User: The target is a glutathione-dependent formaldehyde-activating protein: MGKEVEHHGGCHCGKVRYTVMAPTKNIYVVDCNCSICIKKGILHLIVPKSKFKVTGQENLSTYTFNTGIAKHYFCKFCGIGPYYIPRSNPDGIDVNVKTFDNYHPDLFIPEPYDGANWEKASESTSLSHLSKDDSSSPTTTNTTTTN

The starting design is a 90-residue minibinder: QSAIERRSLQYVRALGNARSANELRRVARQITREVARMNSEERAMLLRVLVNREMFEEALNEAQRNGISESDVREAFRFVRQSIASYFFQ

Computed backbone of the complex, before any changes:
Amino acid sequence: MGKEVEHHGGCHCGKVRYTVMAPTKNIYVVDCNCSICIKKGILHLIVPKSKFKVTGQENLSTYTFNTGIAKHYFCKFCGIGPYYIPRSNPDGIDVNVKTFDNYHPDLFIPEPYDGANWEKASESTSLSHLSKDDSSSPTTTNTTTTN
Amino acid sequence: QSAIERRSLQYVRALGNARSANELRRVARQITREVARMNSEERAMLLRVLVNREMFEEALNEAQRNGISESDVREAFRFVRQSIASYFFQ
Repeated sequence: MGKEVEHHGGCHCGKVRYTVMAPTKNIYVVDCNCSICIKKGILHLIVPKSKFKVTGQENLSTYTFNTGIAKHYFCKFCGIGPYYIPRSNPDGIDVNVKTFDNYHPDLFIPEPYDGANWEKASESTSLSHLSKDDSSSPTTTNTTTTN
Repeated sequence: QSAIERRSLQYVRALGNARSANELRRVARQITREVARMNSEERAMLLRVLVNREMFEEALNEAQRNGISESDVREAFRFVRQSIASYFFQ
């Protein structure tokens, strides 16, 4: 197990720059298959705000869709989205690790996440041993979402 | 150290202290209900503890002493991780 170190990254043109604390190797990331994540080419490093610093935020553009609640950040000069903040809470940060200055795929342990079908998958999940025979079963929102 | 980190460690230890696969599943479901009430800093901290190799190995060793398979432990941890991740993709 490695200690945490400072990783550096940003957009392509350099106008948005960040640092994020993470291990030197075996960095857990989420590989989401929903439509916007596929089109962004993103691998998600989720960290608390205290582990992330950024400059040049004034150079970000925002894309919103559907109800306008979800916000995706992109550099307005080069189009690269180095990170975003979830719509409901600014204290968590989602970093696109492919924007690390020293990106190397061997640094990361990707875990697939079925974002395209999360709501339906939760209702019929292989985790049935965890929920279906118990009155305290996890509650899933039965909302169909196209990404 | 922090109260948030201490609480996160308690959740992971609760998974490792399960006495059966059925109890492990109940604990995982209970944690996901608690995740629904967390803010994003709390969720991100719990995720960091859940993916910590030493914490997982400790929990796995404890659960295995109670006859719980590695497969069931990995599934329970994955279930909680997936629940947390969902709050960061919307």

How does it sit?

Model: The binder's helix 3 lies against target Y28 and I46 through P48. Helix 5 and the following loop reach target V30, H44, P86 and E111 through Y113. All structures and binding changes here are computed, not measured.

User: Binder E41 touches target P48 near D91, A44 touches V47 and P48, and F79 has no steady partner. Will E to Q at position 41, A to I at 44 and F to R at 79 let it engage more strongly?

Model: No, about as strongly, by prediction. The pose shifts, with Q41 against target D91 and I44 against P48. Any relief of charge repulsion may be small or offset. The start remains the running best.

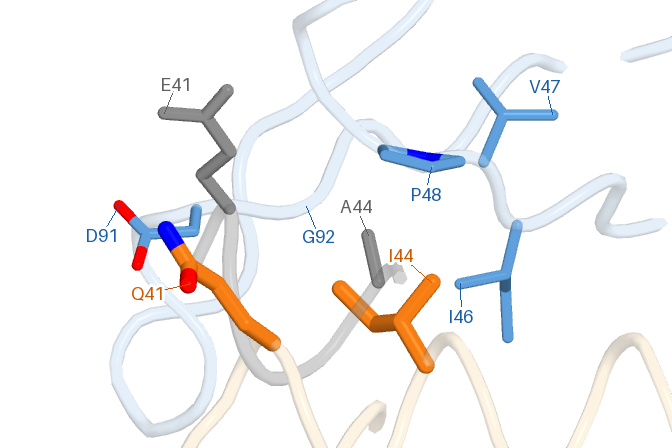
Substitutions A to I at 44 and E to Q at 41 (old gray, new orange), with target V47, P48 and D91 (blue). In every panel, a dashed line is a polar contact in that particular model; the text goes by what most predictions agree on, which may be fewer bonds.

User: Binder L47 rests on target Y28 and I46, while Q90 grazes A70 and R87. Do L to Q at position 47 and Q to M at 90 undermine the running best?

Model: Yes, predicted binding falls sharply, and no reliable pose emerges. Putting polar glutamine against hydrophobic partners is a plausible cause, though neither substitution is isolated.

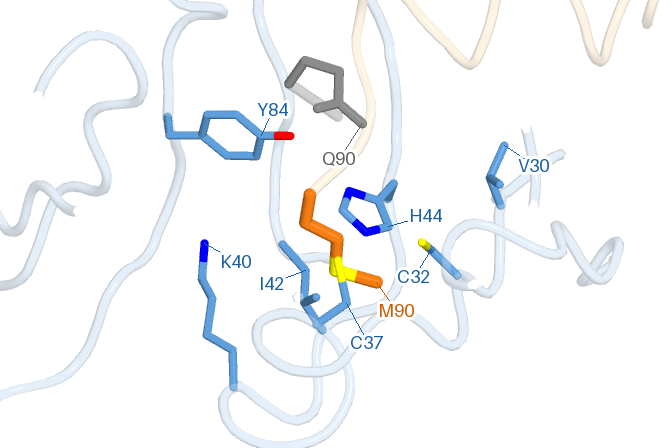
Q to M at 90, with target V30, C32 and H44.

User: Binder F88 nestles against target I46, P86 and G92. How would F to L at position 88 change the interaction?

Model: It would be expected to weaken it greatly, leaving the placement uncertain. Leucine is still hydrophobic, but probably cannot cover the surface the ring does.

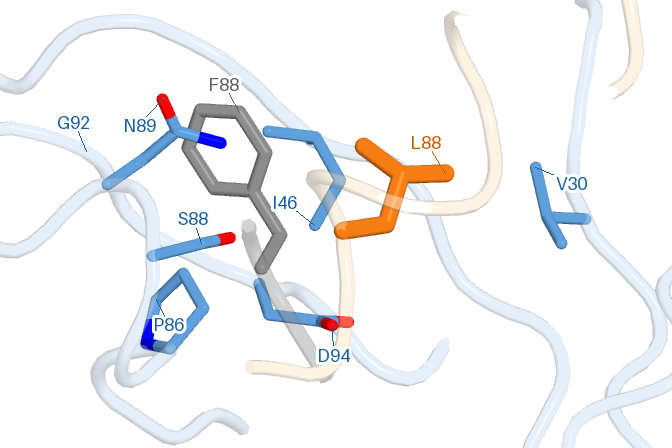
F to L at 88, with target I46, P86 and G92.

User: Binder R53 has no steady contact. Tell me whether R to E at position 53 affects binding.

Model: It seems to: predicted binding improves. In a shifted pose, E53 hydrogen-bonds to target N26, whose amide may suit a carboxylate partner. This design becomes the running best.

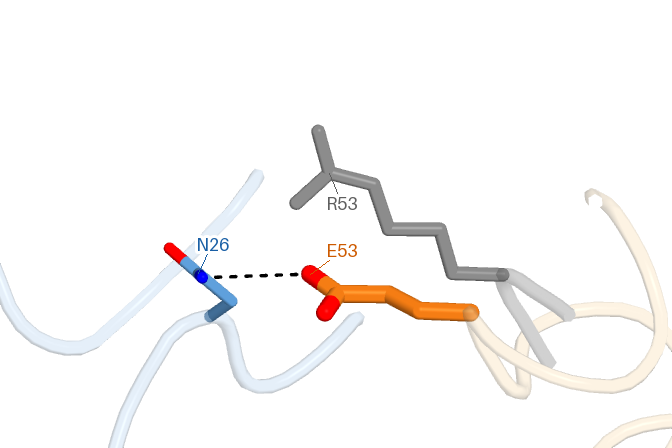
R to E at 53, with target N26.

User: Binder R81 lies on target Y28 and forms a salt bridge with E111. Will R to L at position 81 tighten the hold?

Model: No, the modelled hold is far weaker, with no dependable pose. Leucine cannot pair with the target's glutamate, which likely explains the loss.

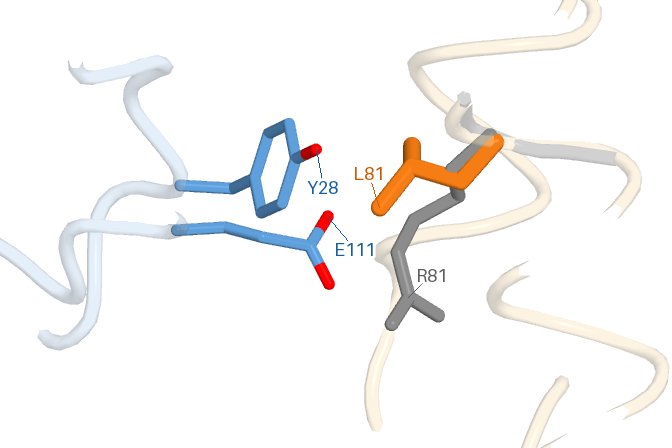
R to L at 81, with target Y28 and E111.

User: Binder Q82 hydrogen-bonds to target P112's backbone, and F88 contacts I46, Y84 and P86. Do Q to R at position 82 and F to L at 88 undermine that arrangement?

Model: Yes, severely, according to the prediction, which cannot place the binder reliably. L88 is very costly alone, so this says little about R82 except that it offers no rescue.

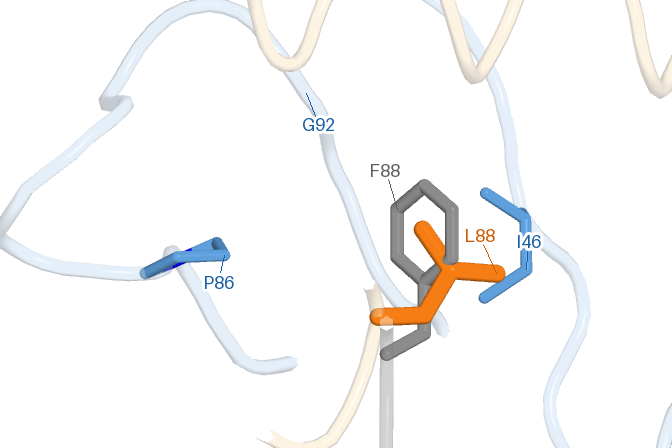
F to L at 88, with target I46, P86 and G92.

User: Binder V49 touches target M1, Q82 bonds to P112, and S86 touches W118. What would V to L at position 49, Q to V at 82 and S to W at 86 do?

Model: They would weaken the computed interaction. The pose moves: L49 leaves target M1, V82 meets Y113, and W86 stays on W118. Valine's side chain cannot make glutamine's hydrogen bond, one possible cause among three substitutions.

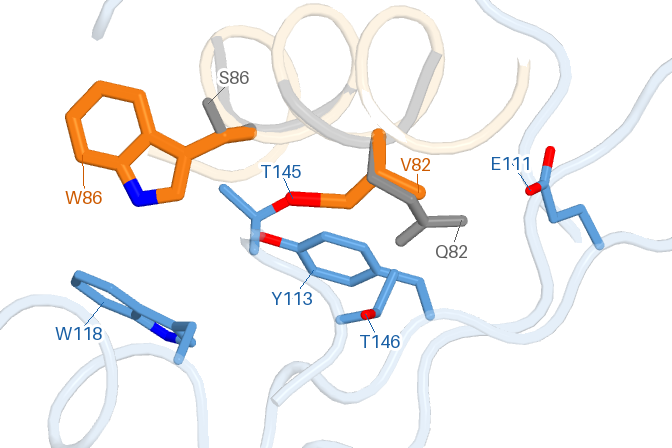
Q to V at 82 and S to W at 86, with target Y113 and W118.

User: Binder R48 forms a salt bridge with target E4, bonds to M21's backbone and touches P48 and K51. Tell me whether R to K at position 48 matters.

Model: It seems to: predicted binding weakens. In a shifted pose, K48 touches target M1 and loses both polar links, while remaining near positive K51. Charge alone apparently cannot replace arginine's reach and hydrogen bonding.

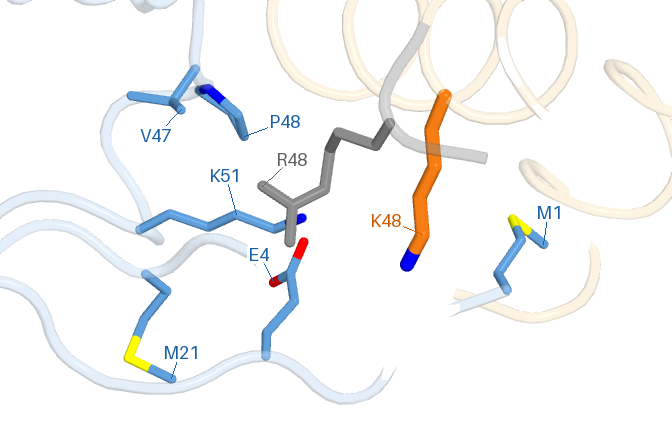
R to K at 48, with target M1, E4, M21 and K51.

User: Binder F89 sits among target V30, C32, H44 and Y113, while Q90 contacts R87 and W118. Will F to Y at position 89 and Q to D at 90 make it engage more strongly?

Model: No, less strongly, by prediction, and the new contacts are uncertain. The hydroxyl may fit poorly in that largely nonpolar patch, or the added charge may be responsible.

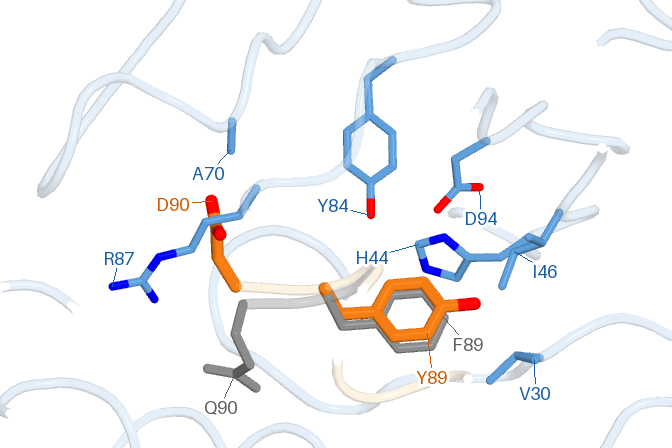
F to Y at 89 and Q to D at 90, with target V30, H44 and R87.

User: Binder L47 meets target Y28 and I46, while E54 brushes M1 and G2. Do L to G at position 47 and E to H at 54 undermine the running best?

Model: Yes, expected binding drops steeply, without a trustworthy pose. Glycine removes the packing side chain and can destabilize a helix. Both designs replacing L47 fare badly, which implicates it, although each carries another substitution.

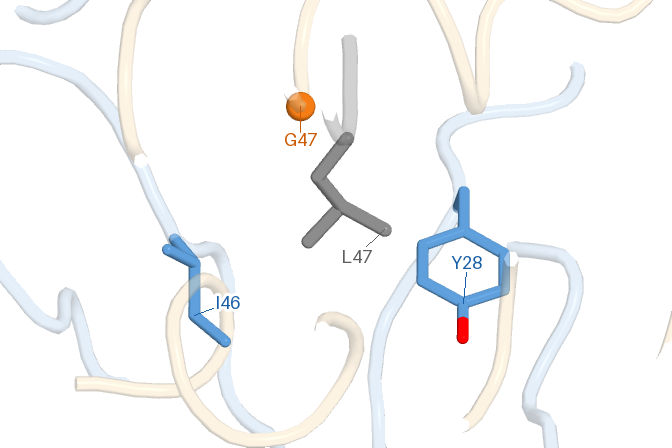
L to G at 47, with target Y28 and I46.

User: Binder R48 still contacts target E4, M21, P48 and K51, and V49 touches M1. How would R to Y at position 48 and V to L at 49 change the interaction?

Model: They would strengthen it greatly in the model, giving a new running best. The pose shifts, and Y48 hydrogen-bonds to target E4 and M21's backbone while lying against V47, P48 and K51. L49 stays on target M1. Tyrosine plausibly keeps the polar links, adds ring packing and removes repulsion from K51, though its share is not isolated.

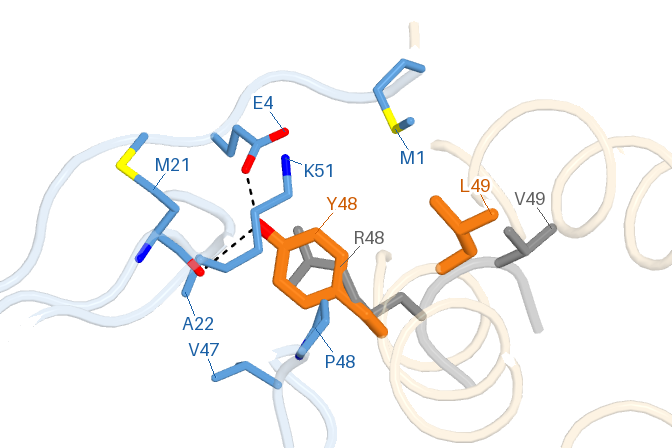
R to Y at 48 and V to L at 49, with target M1, E4, M21 and K51.

User: Now binder E41 touches target D91, L49 touches M1, and F89 meets V30, H44 and Y113. Tell me whether E to Q at position 41, L to V at 49 and F to M at 89 affect binding.

Model: They seem to: computed binding improves, and all three carry forward. Q41's backbone hydrogen-bonds to target D91, V49 retains M1, and M89 adds C32 to the ring's partners. Removing an acid beside an acid may help, as may methionine's flexibility, but the effects cannot be separated.

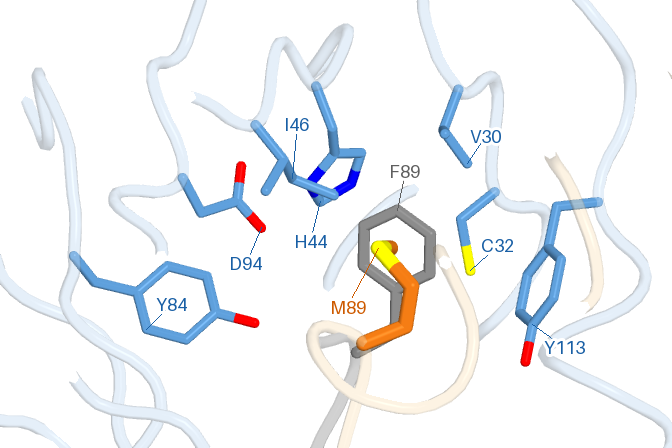
F to M at 89, with target V30, C32, H44 and Y113.

User: Binder Q41 bonds to target D91, and Q90 skims I69 and W118. Will Q to R at position 41 and Q to L at 90 strengthen engagement?

Model: No, it is predicted to be much weaker. R41 touches target D91 without the hydrogen bond, L90 rests on W118, and binder Q82 loses target Y113. These modest changes do not fully explain so large a drop.

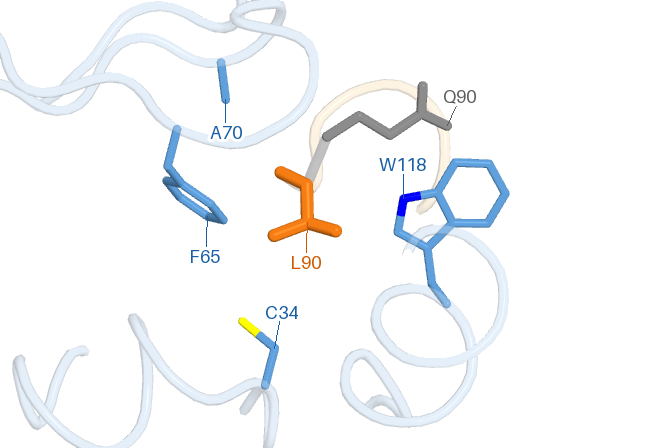
Q to L at 90, with target F65, A70 and W118.

User: Binder F88 contacts target I46, P86, N89 and G92, and its backbone bonds to Y84. Does F to I at position 88 undermine that?

Model: Yes, modelled binding weakens. The pose shifts, and I88 keeps only target I46 and N89. As with leucine, a smaller branched side chain seems a poor replacement for the ring.

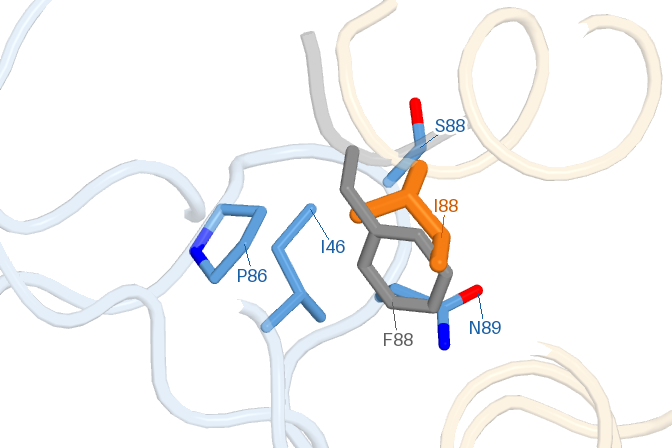
F to I at 88, with target I46, P86 and N89.

User: Binder E5, in helix 1, touches target M1 near negative E4. How would E to L at position 5 change the interaction?

Model: It would be expected to weaken it greatly, despite removing a like-charge pairing. L5 has no steady partner, and the shifted binder loses hydrogen bonds from S40 and Q41 to target D91. E5 may help set the orientation, but its own contacts leave the reason unclear.

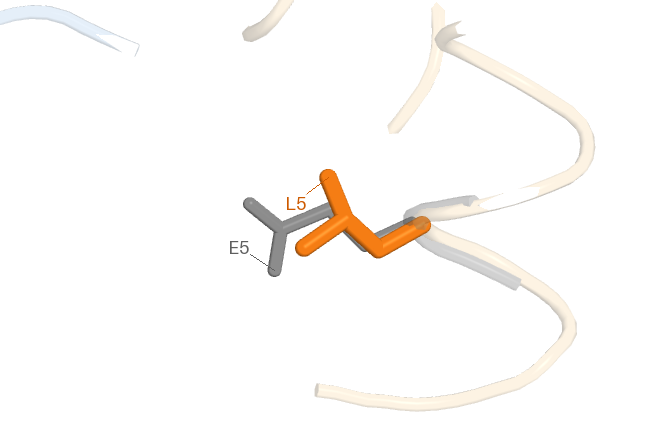
E to L at 5, with no target residue close enough to draw.

User: Binder E54 touches target G2 and hydrogen-bonds to K3's backbone. Tell me whether E to L at position 54 affects binding.

Model: It doesn't appear to in the prediction. L54 keeps target G2 and loses the hydrogen bond, suggesting that bond contributes little. The running best stays unchanged.

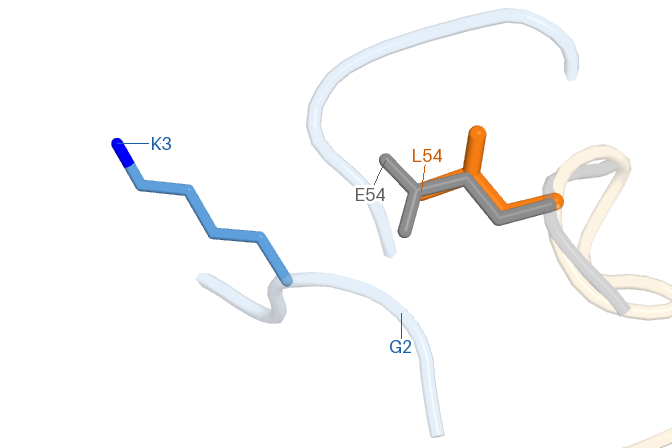
E to L at 54, with target G2 and K3.

User: Which design is best overall?

Model: The one with this sequence: QSAIERRSLQYVRALGNARSANELRRVARQITREVARMNSQERAMLLYVLVNEEMFEEALNEAQRNGISESDVREAFRFVRQSIASYFMQ

It differs from the start by Q41, Y48, E53 and M89, and has far better predicted binding and a confidently modelled interface.

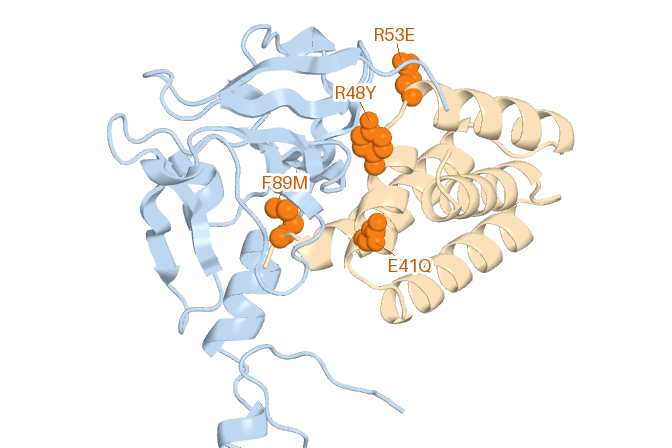
The final complex, target pale blue and binder pale orange, with side chains differing from the start as orange spheres.

User: What does this target want from a binder?

Model: The predictions favor hydrophobic packing supported by polar links. The clearest preferences are binder F88's ring against target I46 and P86, positive R81 opposite target E111, and glutamates at 5 and 53, near target M1 and N26 respectively.

Combined substitutions also point to hydrophobic L47 on target I46, a hydrogen-bonding aromatic at 48 by target E4 and M21, neutral Q41 beside target D91, polar Q82 at target P112, and flexible, nonpolar M89 against target V30 and C32.

The predictions argue against branched aliphatic residues at 88, lysine at 48, and leucine at 5 or 81, and more tentatively against glutamine or glycine at 47 and arginine at 41.